# Reading the interface between a minibinder and a bacterial nucleotidyltransferase

The starting design was a 76-residue minibinder, modelled with its second and third helices against a bacterial nucleotidyltransferase.

Target sequence: MAAQPDPRLTRFREELLPIIMRVFAPDRVIAFGSRTRGEALRSSDLDLIVVARSFANVPWVDRQARVQEAIGAPFAMDFLCYTPEEFARKVEEFGVVQTAARTGIVLHPAAA

Starting binder: MTARELGLRFLRALLRAVRRRVRRGPSRRVLRALRRHVRQFEAYIDFVEDNGVSLEEAEPGYRRLYRRVLRFIRRN

Folding the sequences together gives this model.
Amino acid sequence: MAAQPDPRLTRFREELLPIIMRVFAPDRVIAFGSRTRGEALRSSDLDLIVVARSFANVPWVDRQARVQEAIGAPFAMDFLCYTPEEFARKVEEFGVVQTAARTGIVLHPAAA
Amino acid sequence: MTARELGLRFLRALLRAVRRRVRRGPSRRVLRALRRHVRQFEAYIDFVEDNGVSLEEAEPGYRRLYRRVLRFIRRN
């Protein structure tokens, strides 16, 4: 954890993540981007990856909206939403998903 | 024309609209929202390429995301 916890990440973990767990039953939720590196401006977006089997039945262009609606998003967030199979493929390629998987904060499953 | 090439054409048009709006001095909230919309569009282009989405299937998605940005600009 960073020496000073990011307030938006803390609020997400405490208030919004439980809703995501209940509605989507995700396999994995990862925070990434500037807020996870201690580089965020106070107003920077919180960047998240959500991996859930239920996204297979949702057109990609609708996935983020479903998450935002479910949580009643109280601040700016950007969700990249994948099925487990899509995520597994993206993790093996150079790009934002591989970087997030390697250096992000895994919010679910929780560390032991 | 490939589905990816169509996506890039939409992205160029989207960026022109975004730049035009930015020249009018938007608030920081508006700037961040525009950046978020552009990132989602770029991620969809990658999704289309990674999953072999056909041109016919991808085009409505590009158009829908593009229209979301234009609507946001119109209202803000």

All structures and outcomes here came from computational prediction, not from an assay.

Along binder helix 2, Arg36 and Arg39 faced an acidic patch formed by target Asp45, Asp47 and Asp78, while Gln40 hydrogen-bonded to a target strand. Binder Ala43, Tyr44 and Phe47 gathered around target Trp60, and binder Asp50 and Asn51 reached target Lys90 and Arg89. From binder helix 3, Arg64, Leu65 and Arg68 covered target Val61 and Asp62.

Each candidate was made from the best design so far, called the template. Below, residues belong to the binder unless marked as the target's.

## 1. Positions 36 and 44

With phenylalanine in place of Arg36 and glutamate in place of Tyr44, the target was predicted to be bound far worse than by the template. Arg36 had formed a salt bridge with target Asp45, and Tyr44 had rested on target Trp60 and Val61. No reliable pose emerged, plausibly because both charge pairing and hydrophobic packing suffered.

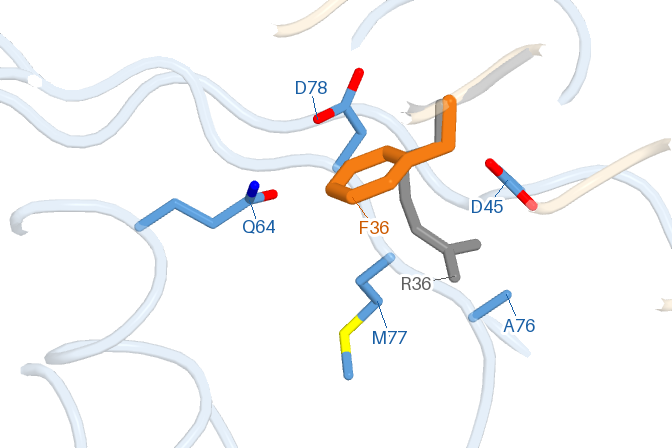
Phenylalanine in place of Arg36, overlaid on the template's pose near target Asp45 and Asp78, with the old side chain gray, the new orange and target residues blue. Here and below, any dashes link polar atoms that lie close in one sampled model; the text follows the consensus of the predictions, so the two can differ.

## 2. Positions 39 and 47

Introducing isoleucine in place of Arg39 and tryptophan in place of Phe47 lowered predicted affinity. Tryptophan preserved the packing against target Trp60 and Glu86 and added a hydrogen bond to the latter. Isoleucine, however, gave up arginine's salt bridges to the acidic patch, probably the costlier change.

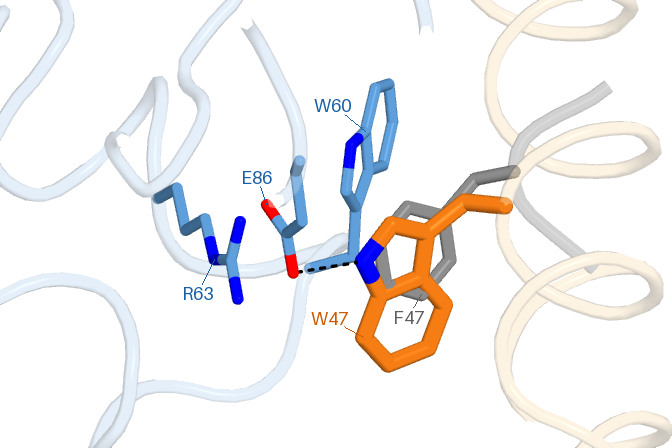
Tryptophan in place of Phe47, beside target Trp60 and Glu86.

## 3. Positions 47 and 64

The changes were aspartate in place of Phe47 and leucine in place of Arg64; the modelled hold became far looser. The binder could not be placed with confidence. Aspartate would bring negative charge toward target Glu86 where a ring had packed, and leucine could not retain the salt bridge to target Asp62.

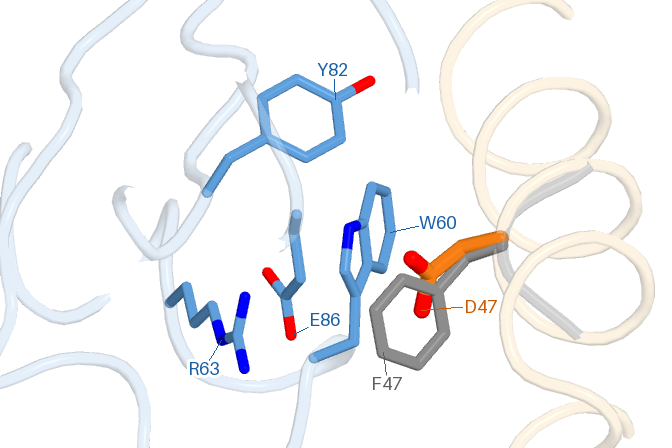
Aspartate in place of Phe47, overlaid on the template's pose near target Trp60 and Glu86.

## 4. Positions 28 and 65

For glutamine in place of Arg28 and isoleucine in place of Leu65, the prediction was weakened binding. Arg28 had only grazed target Ser43, whereas Leu65 had packed against target Val61. Isoleucine's different branching may have fitted poorly, but the uncertain pose left the cause open.

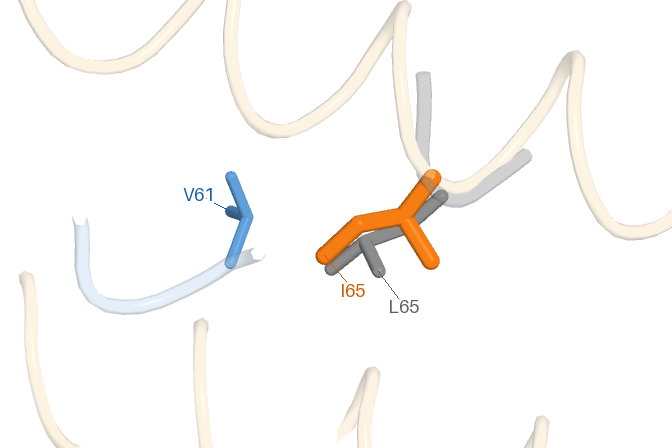
Isoleucine in place of Leu65, near target Val61.

## 5. Positions 50 and 65

The expected effect on affinity of tyrosine in place of Asp50 and methionine in place of Leu65 was strongly detrimental. Neither side chain was reliably positioned. Losing the salt bridge to target Lys90 may have mattered, as may offering target Val61 a more flexible partner.

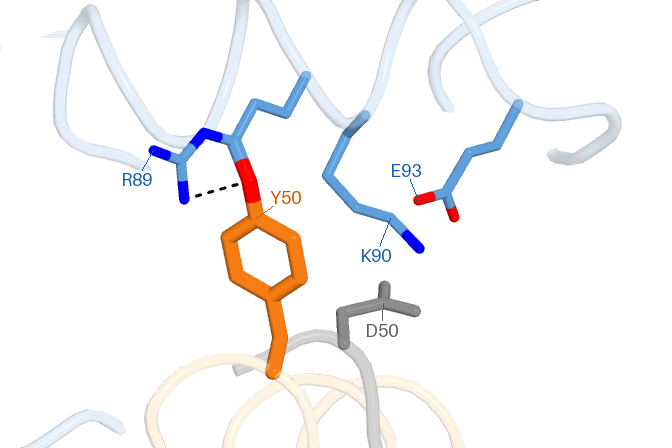
Tyrosine in place of Asp50, near target Arg89, Lys90 and Glu93.

## 6. Positions 33 and 64

Relative to the template, glycine in place of Ala33 and lysine in place of Arg64 made the predicted interaction stronger. Lysine conserved the positive charge and the salt bridge to target Asp62, while position 33 had no steady contact before or after. Asp50 stopped packing against target Lys90 but kept their salt bridge. These contacts did not explain the gain. Both changes entered the template.

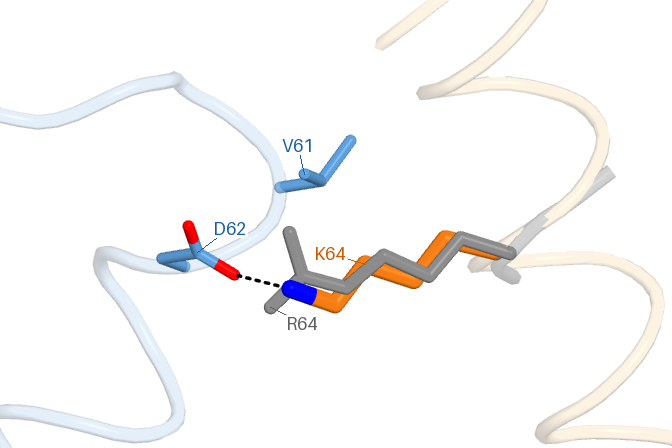
Lysine in place of Arg64, beside target Val61 and Asp62.

## 7. Positions 40, 43 and 68

With lysine in place of Gln40, tryptophan in place of Ala43 and methionine in place of Arg68, the target was expected to be bound far worse. Gln40 had hydrogen-bonded to target Asp78 and the backbone of target Phe79; Arg68 had engaged target Asp62 and the backbone of target Val61. Disrupting these links, or crowding target Trp60, could explain why no convincing pose appeared.

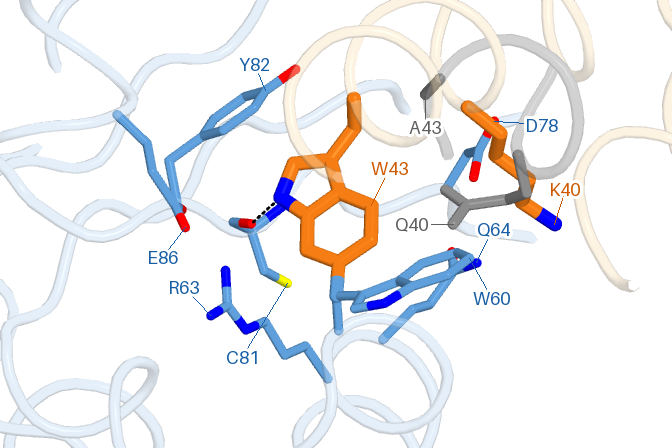
Tryptophan in place of Ala43 and lysine in place of Gln40, near target Trp60 and Asp78.

## 8. Positions 47 and 50

Introducing tyrosine in place of Phe47 and asparagine in place of Asp50 lowered computed affinity. Tyrosine still lay against target Trp60 and Glu86, but neutral asparagine lost the salt bridge to target Lys90. New bridges from Arg35 to target Asp47 and from Asp46 to target Lys90 apparently did not compensate.

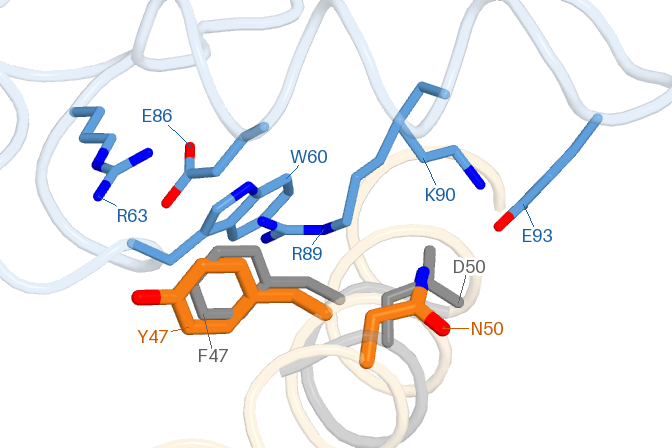
Tyrosine in place of Phe47 and asparagine in place of Asp50, near target Trp60 and Lys90.

## 9. Positions 39 and 51

This candidate carried methionine in place of Arg39 and arginine in place of Asn51; its predicted hold was much looser. Methionine touched target Asp78 but lost the salt bridges to it and to target Asp47. Arg51 paired with target Glu86, yet brought like charge close to target Arg89, formerly a hydrogen-bond partner. Either change could have spoiled the charge match.

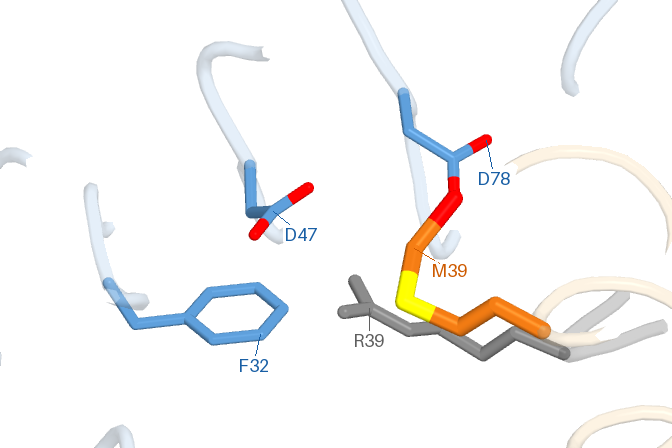
Methionine in place of Arg39, near target Phe32, Asp47 and Asp78.

## 10. Positions 40 and 65

For tyrosine in place of Gln40 and phenylalanine in place of Leu65, the prediction was greatly weakened binding. The pose was unresolved. The rings may have been too bulky where glutamine had hydrogen-bonded to the target strand and leucine had met target Val61.

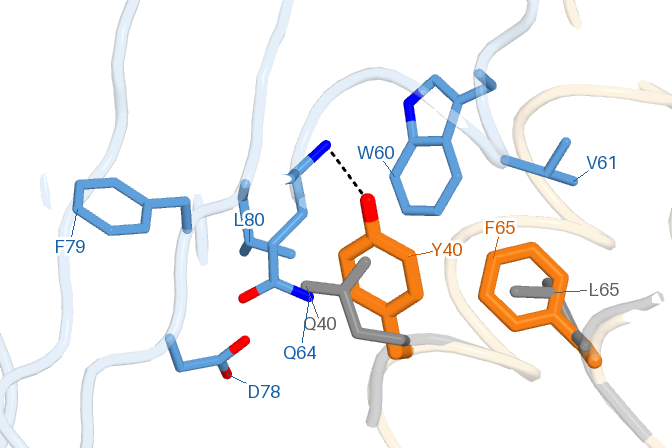
Tyrosine in place of Gln40 and phenylalanine in place of Leu65, near target Val61, Asp78 and Phe79.

## 11. Positions 47 and 68

The computed effect on affinity of leucine in place of Phe47 and isoleucine in place of Arg68 was severely detrimental. No dependable pose remained. Leucine presumably offered target Trp60 less surface than a ring, and isoleucine could not pair with target Asp62.

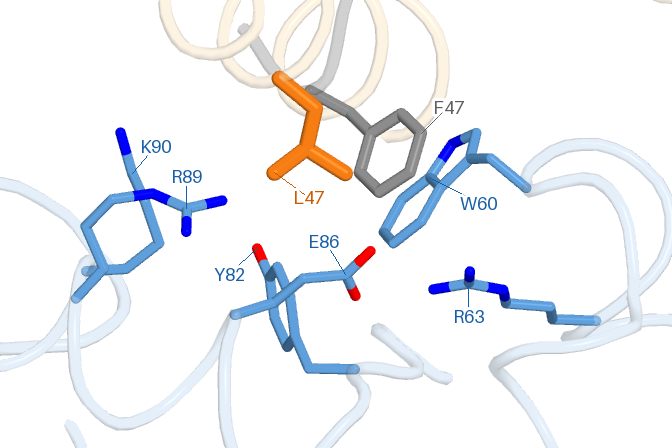
Leucine in place of Phe47, near target Trp60 and Glu86.

## 12. Positions 40, 46 and 68

Relative to the template, phenylalanine in place of Gln40, glutamine in place of Asp46 and tyrosine in place of Arg68 made the modelled interaction weaker. Phe40 packed against target Trp60 and Gln64 but lacked the hydrogen bonds to the strand. Tyr68 merely brushed target Asp62, and position 46 stayed marginal. The added packing seemingly could not repay the lost polar contacts.

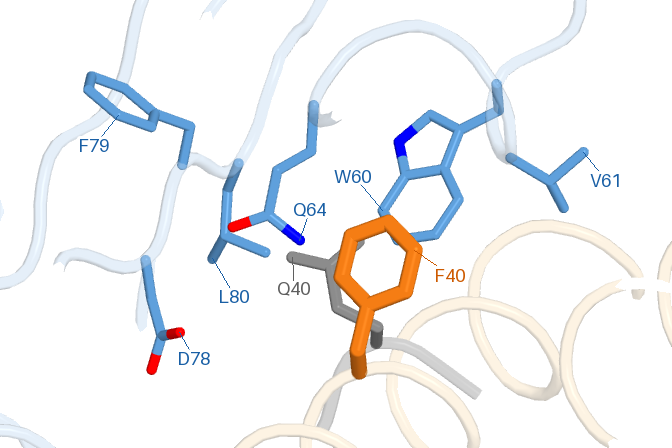
Phenylalanine in place of Gln40, near target Trp60, Gln64 and Asp78.

## 13. Positions 36 and 40

With glutamate in place of Arg36 and asparagine in place of Gln40, the target was predicted to be bound far less well. The binder's placement became uncertain. Glutamate probably repelled target Asp45, arginine's former partner, and the shorter asparagine may not have reached the strand.

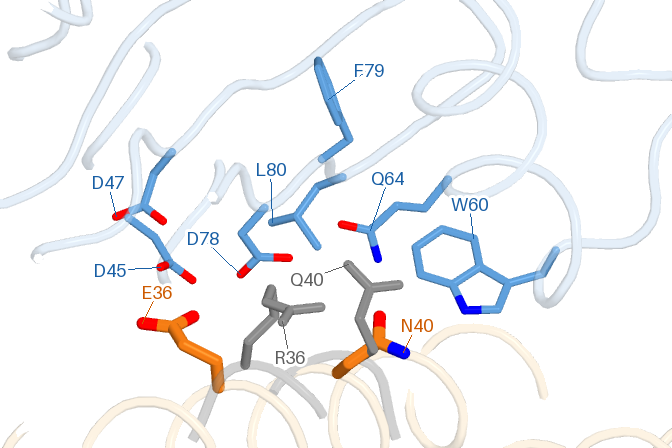
Glutamate in place of Arg36 and asparagine in place of Gln40, near target Asp45, Asp78 and Phe79.

## 14. Positions 28, 32 and 66

Introducing aspartate in place of Arg28, glutamine in place of Arg32 and phenylalanine in place of Tyr66 raised predicted affinity. Gln32 kept the packing against target Ser43 and Ser44, position 28 shifted its glancing contact from target Leu41 to target Ser43, and position 66 still made no steady contact. The contacts offered no clear cause, though reduced repulsion within the arginine-rich helix might have helped. All three changes were carried forward.

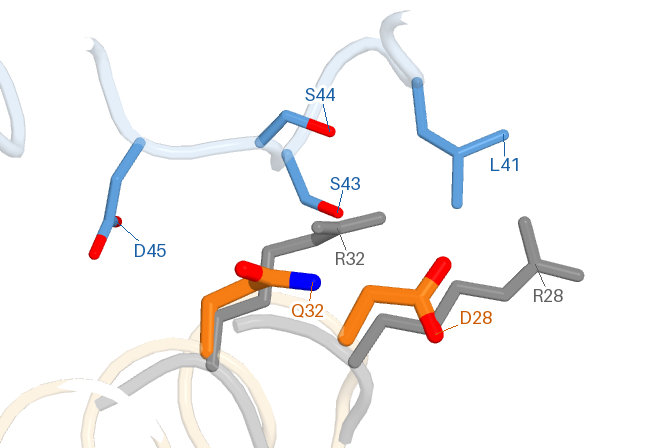
Glutamine in place of Arg32 and aspartate in place of Arg28, near target Leu41, Ser43 and Ser44.

## 15. Positions 39, 40 and 61

The changes were phenylalanine in place of Arg39, serine in place of Gln40 and tryptophan in place of Gly61; the expected hold was far looser. No trustworthy pose resulted. The polar network around target Asp78 was probably dismantled, while tryptophan added bulk where glycine had skimmed target Val61.

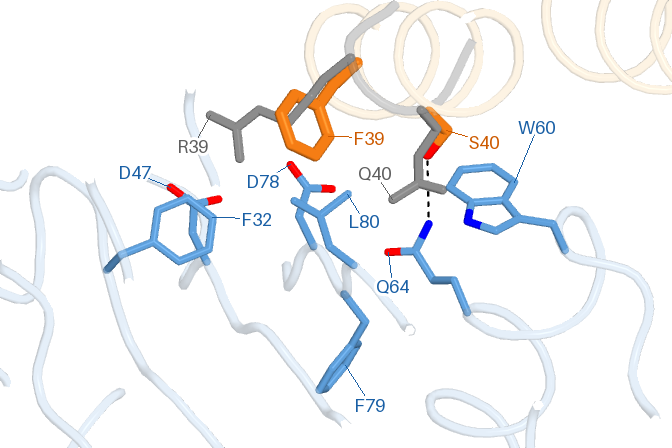
Serine in place of Gln40 and phenylalanine in place of Arg39, near target Asp47 and Asp78.

## 16. Positions 39 and 47

For proline in place of Arg39 and leucine in place of Phe47, the prediction was sharply weakened binding. The complex had no well-defined arrangement. Proline removed a charge facing the acidic patch and may have distorted helix 2, while leucine removed a ring beside target Trp60.

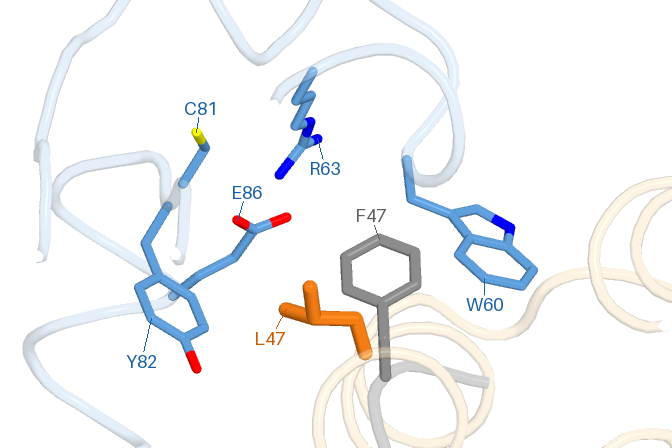
Leucine in place of Phe47, near target Trp60, Tyr82 and Glu86.

## 17. Positions 43 and 69

The expected effect on affinity of valine in place of Ala43 and leucine in place of Val69 was beneficial. Like alanine, valine packed against target Trp60, perhaps filling the space more fully. Position 69 had no steady target contact either way, but could have acted through the binder's fold. Gln40 lost its packing against target Gln64. Both changes joined the template, their contributions unseparated.

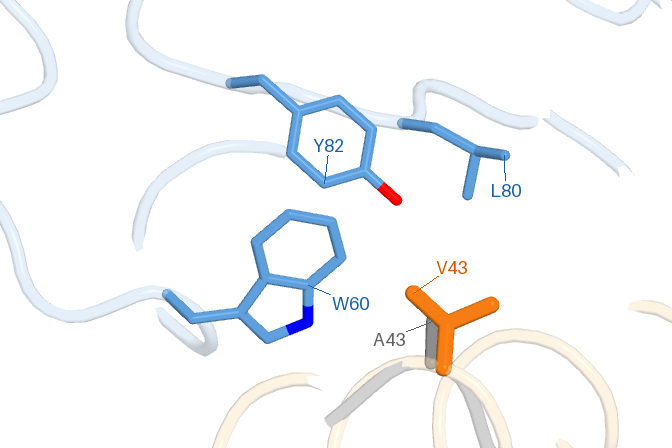
Valine in place of Ala43, near target Trp60, Leu80 and Tyr82.

## 18. Positions 39, 44 and 47

Relative to the template, glycine in place of Arg39, glutamine in place of Tyr44 and leucine in place of Phe47 made the computed interaction far weaker. No credible pose was found, plausibly because salt bridges to target Asp47 and Asp78 were removed along with the aromatic cover of target Trp60.

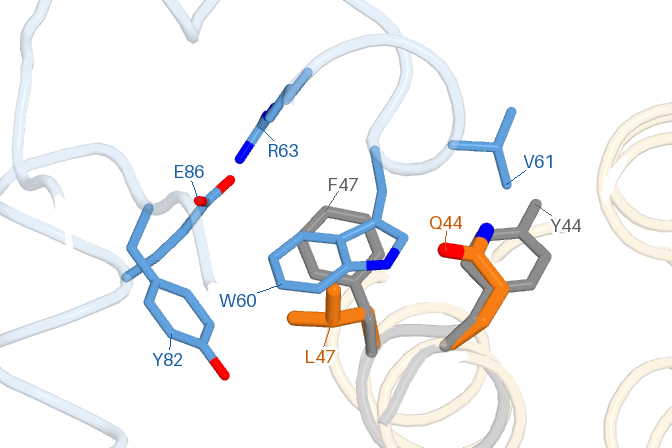
Leucine in place of Phe47 and glutamine in place of Tyr44, overlaid on the template's pose near target Trp60 and Val61.

## The resulting design and what the target favored

Candidate 17 was best overall, with a confidently modelled interface and far better predicted binding than the start. It had acquired Asp28, Gln32, Gly33, Val43, Lys64, Phe66 and Leu69.

Final binder: MTARELGLRFLRALLRAVRRRVRRGPSDRVLQGLRRHVRQFEVYIDFVEDNGVSLEEAEPGYRKLFRRLLRFIRRN

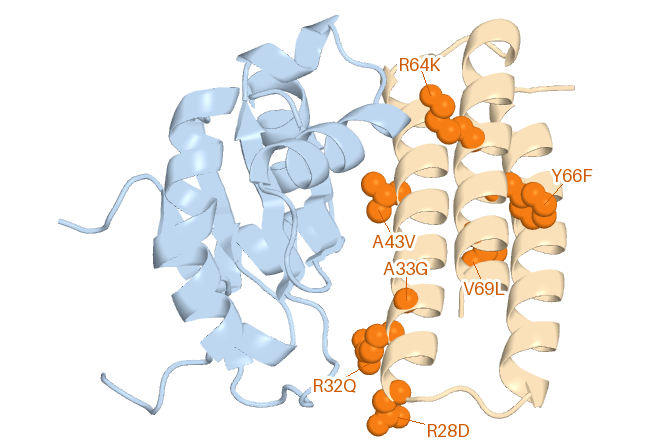
The final complex, with the target pale blue, the binder pale orange and side chains that differ from the start as orange spheres.

Because changes always came in groups, preferences at single positions remained inferences. The predictions favored arginines at 36 and 39 against the acidic patch, and glutamine at 40 to hydrogen-bond with the target strand. Around target Trp60 and Val61, they favored a compact hydrophobic residue at 43, aromatic rings at 44 and 47, and leucine at 65. At the edges, they favored positive charges at 64 and 68 for target Asp62, aspartate at 50 for target Lys90, and a neutral amide at 51 for target Arg89.

They argued against removing or reversing these paired charges, stripping away the aromatic rings, putting proline within helix 2, or placing bulky rings at 40, 43, 61 or 65.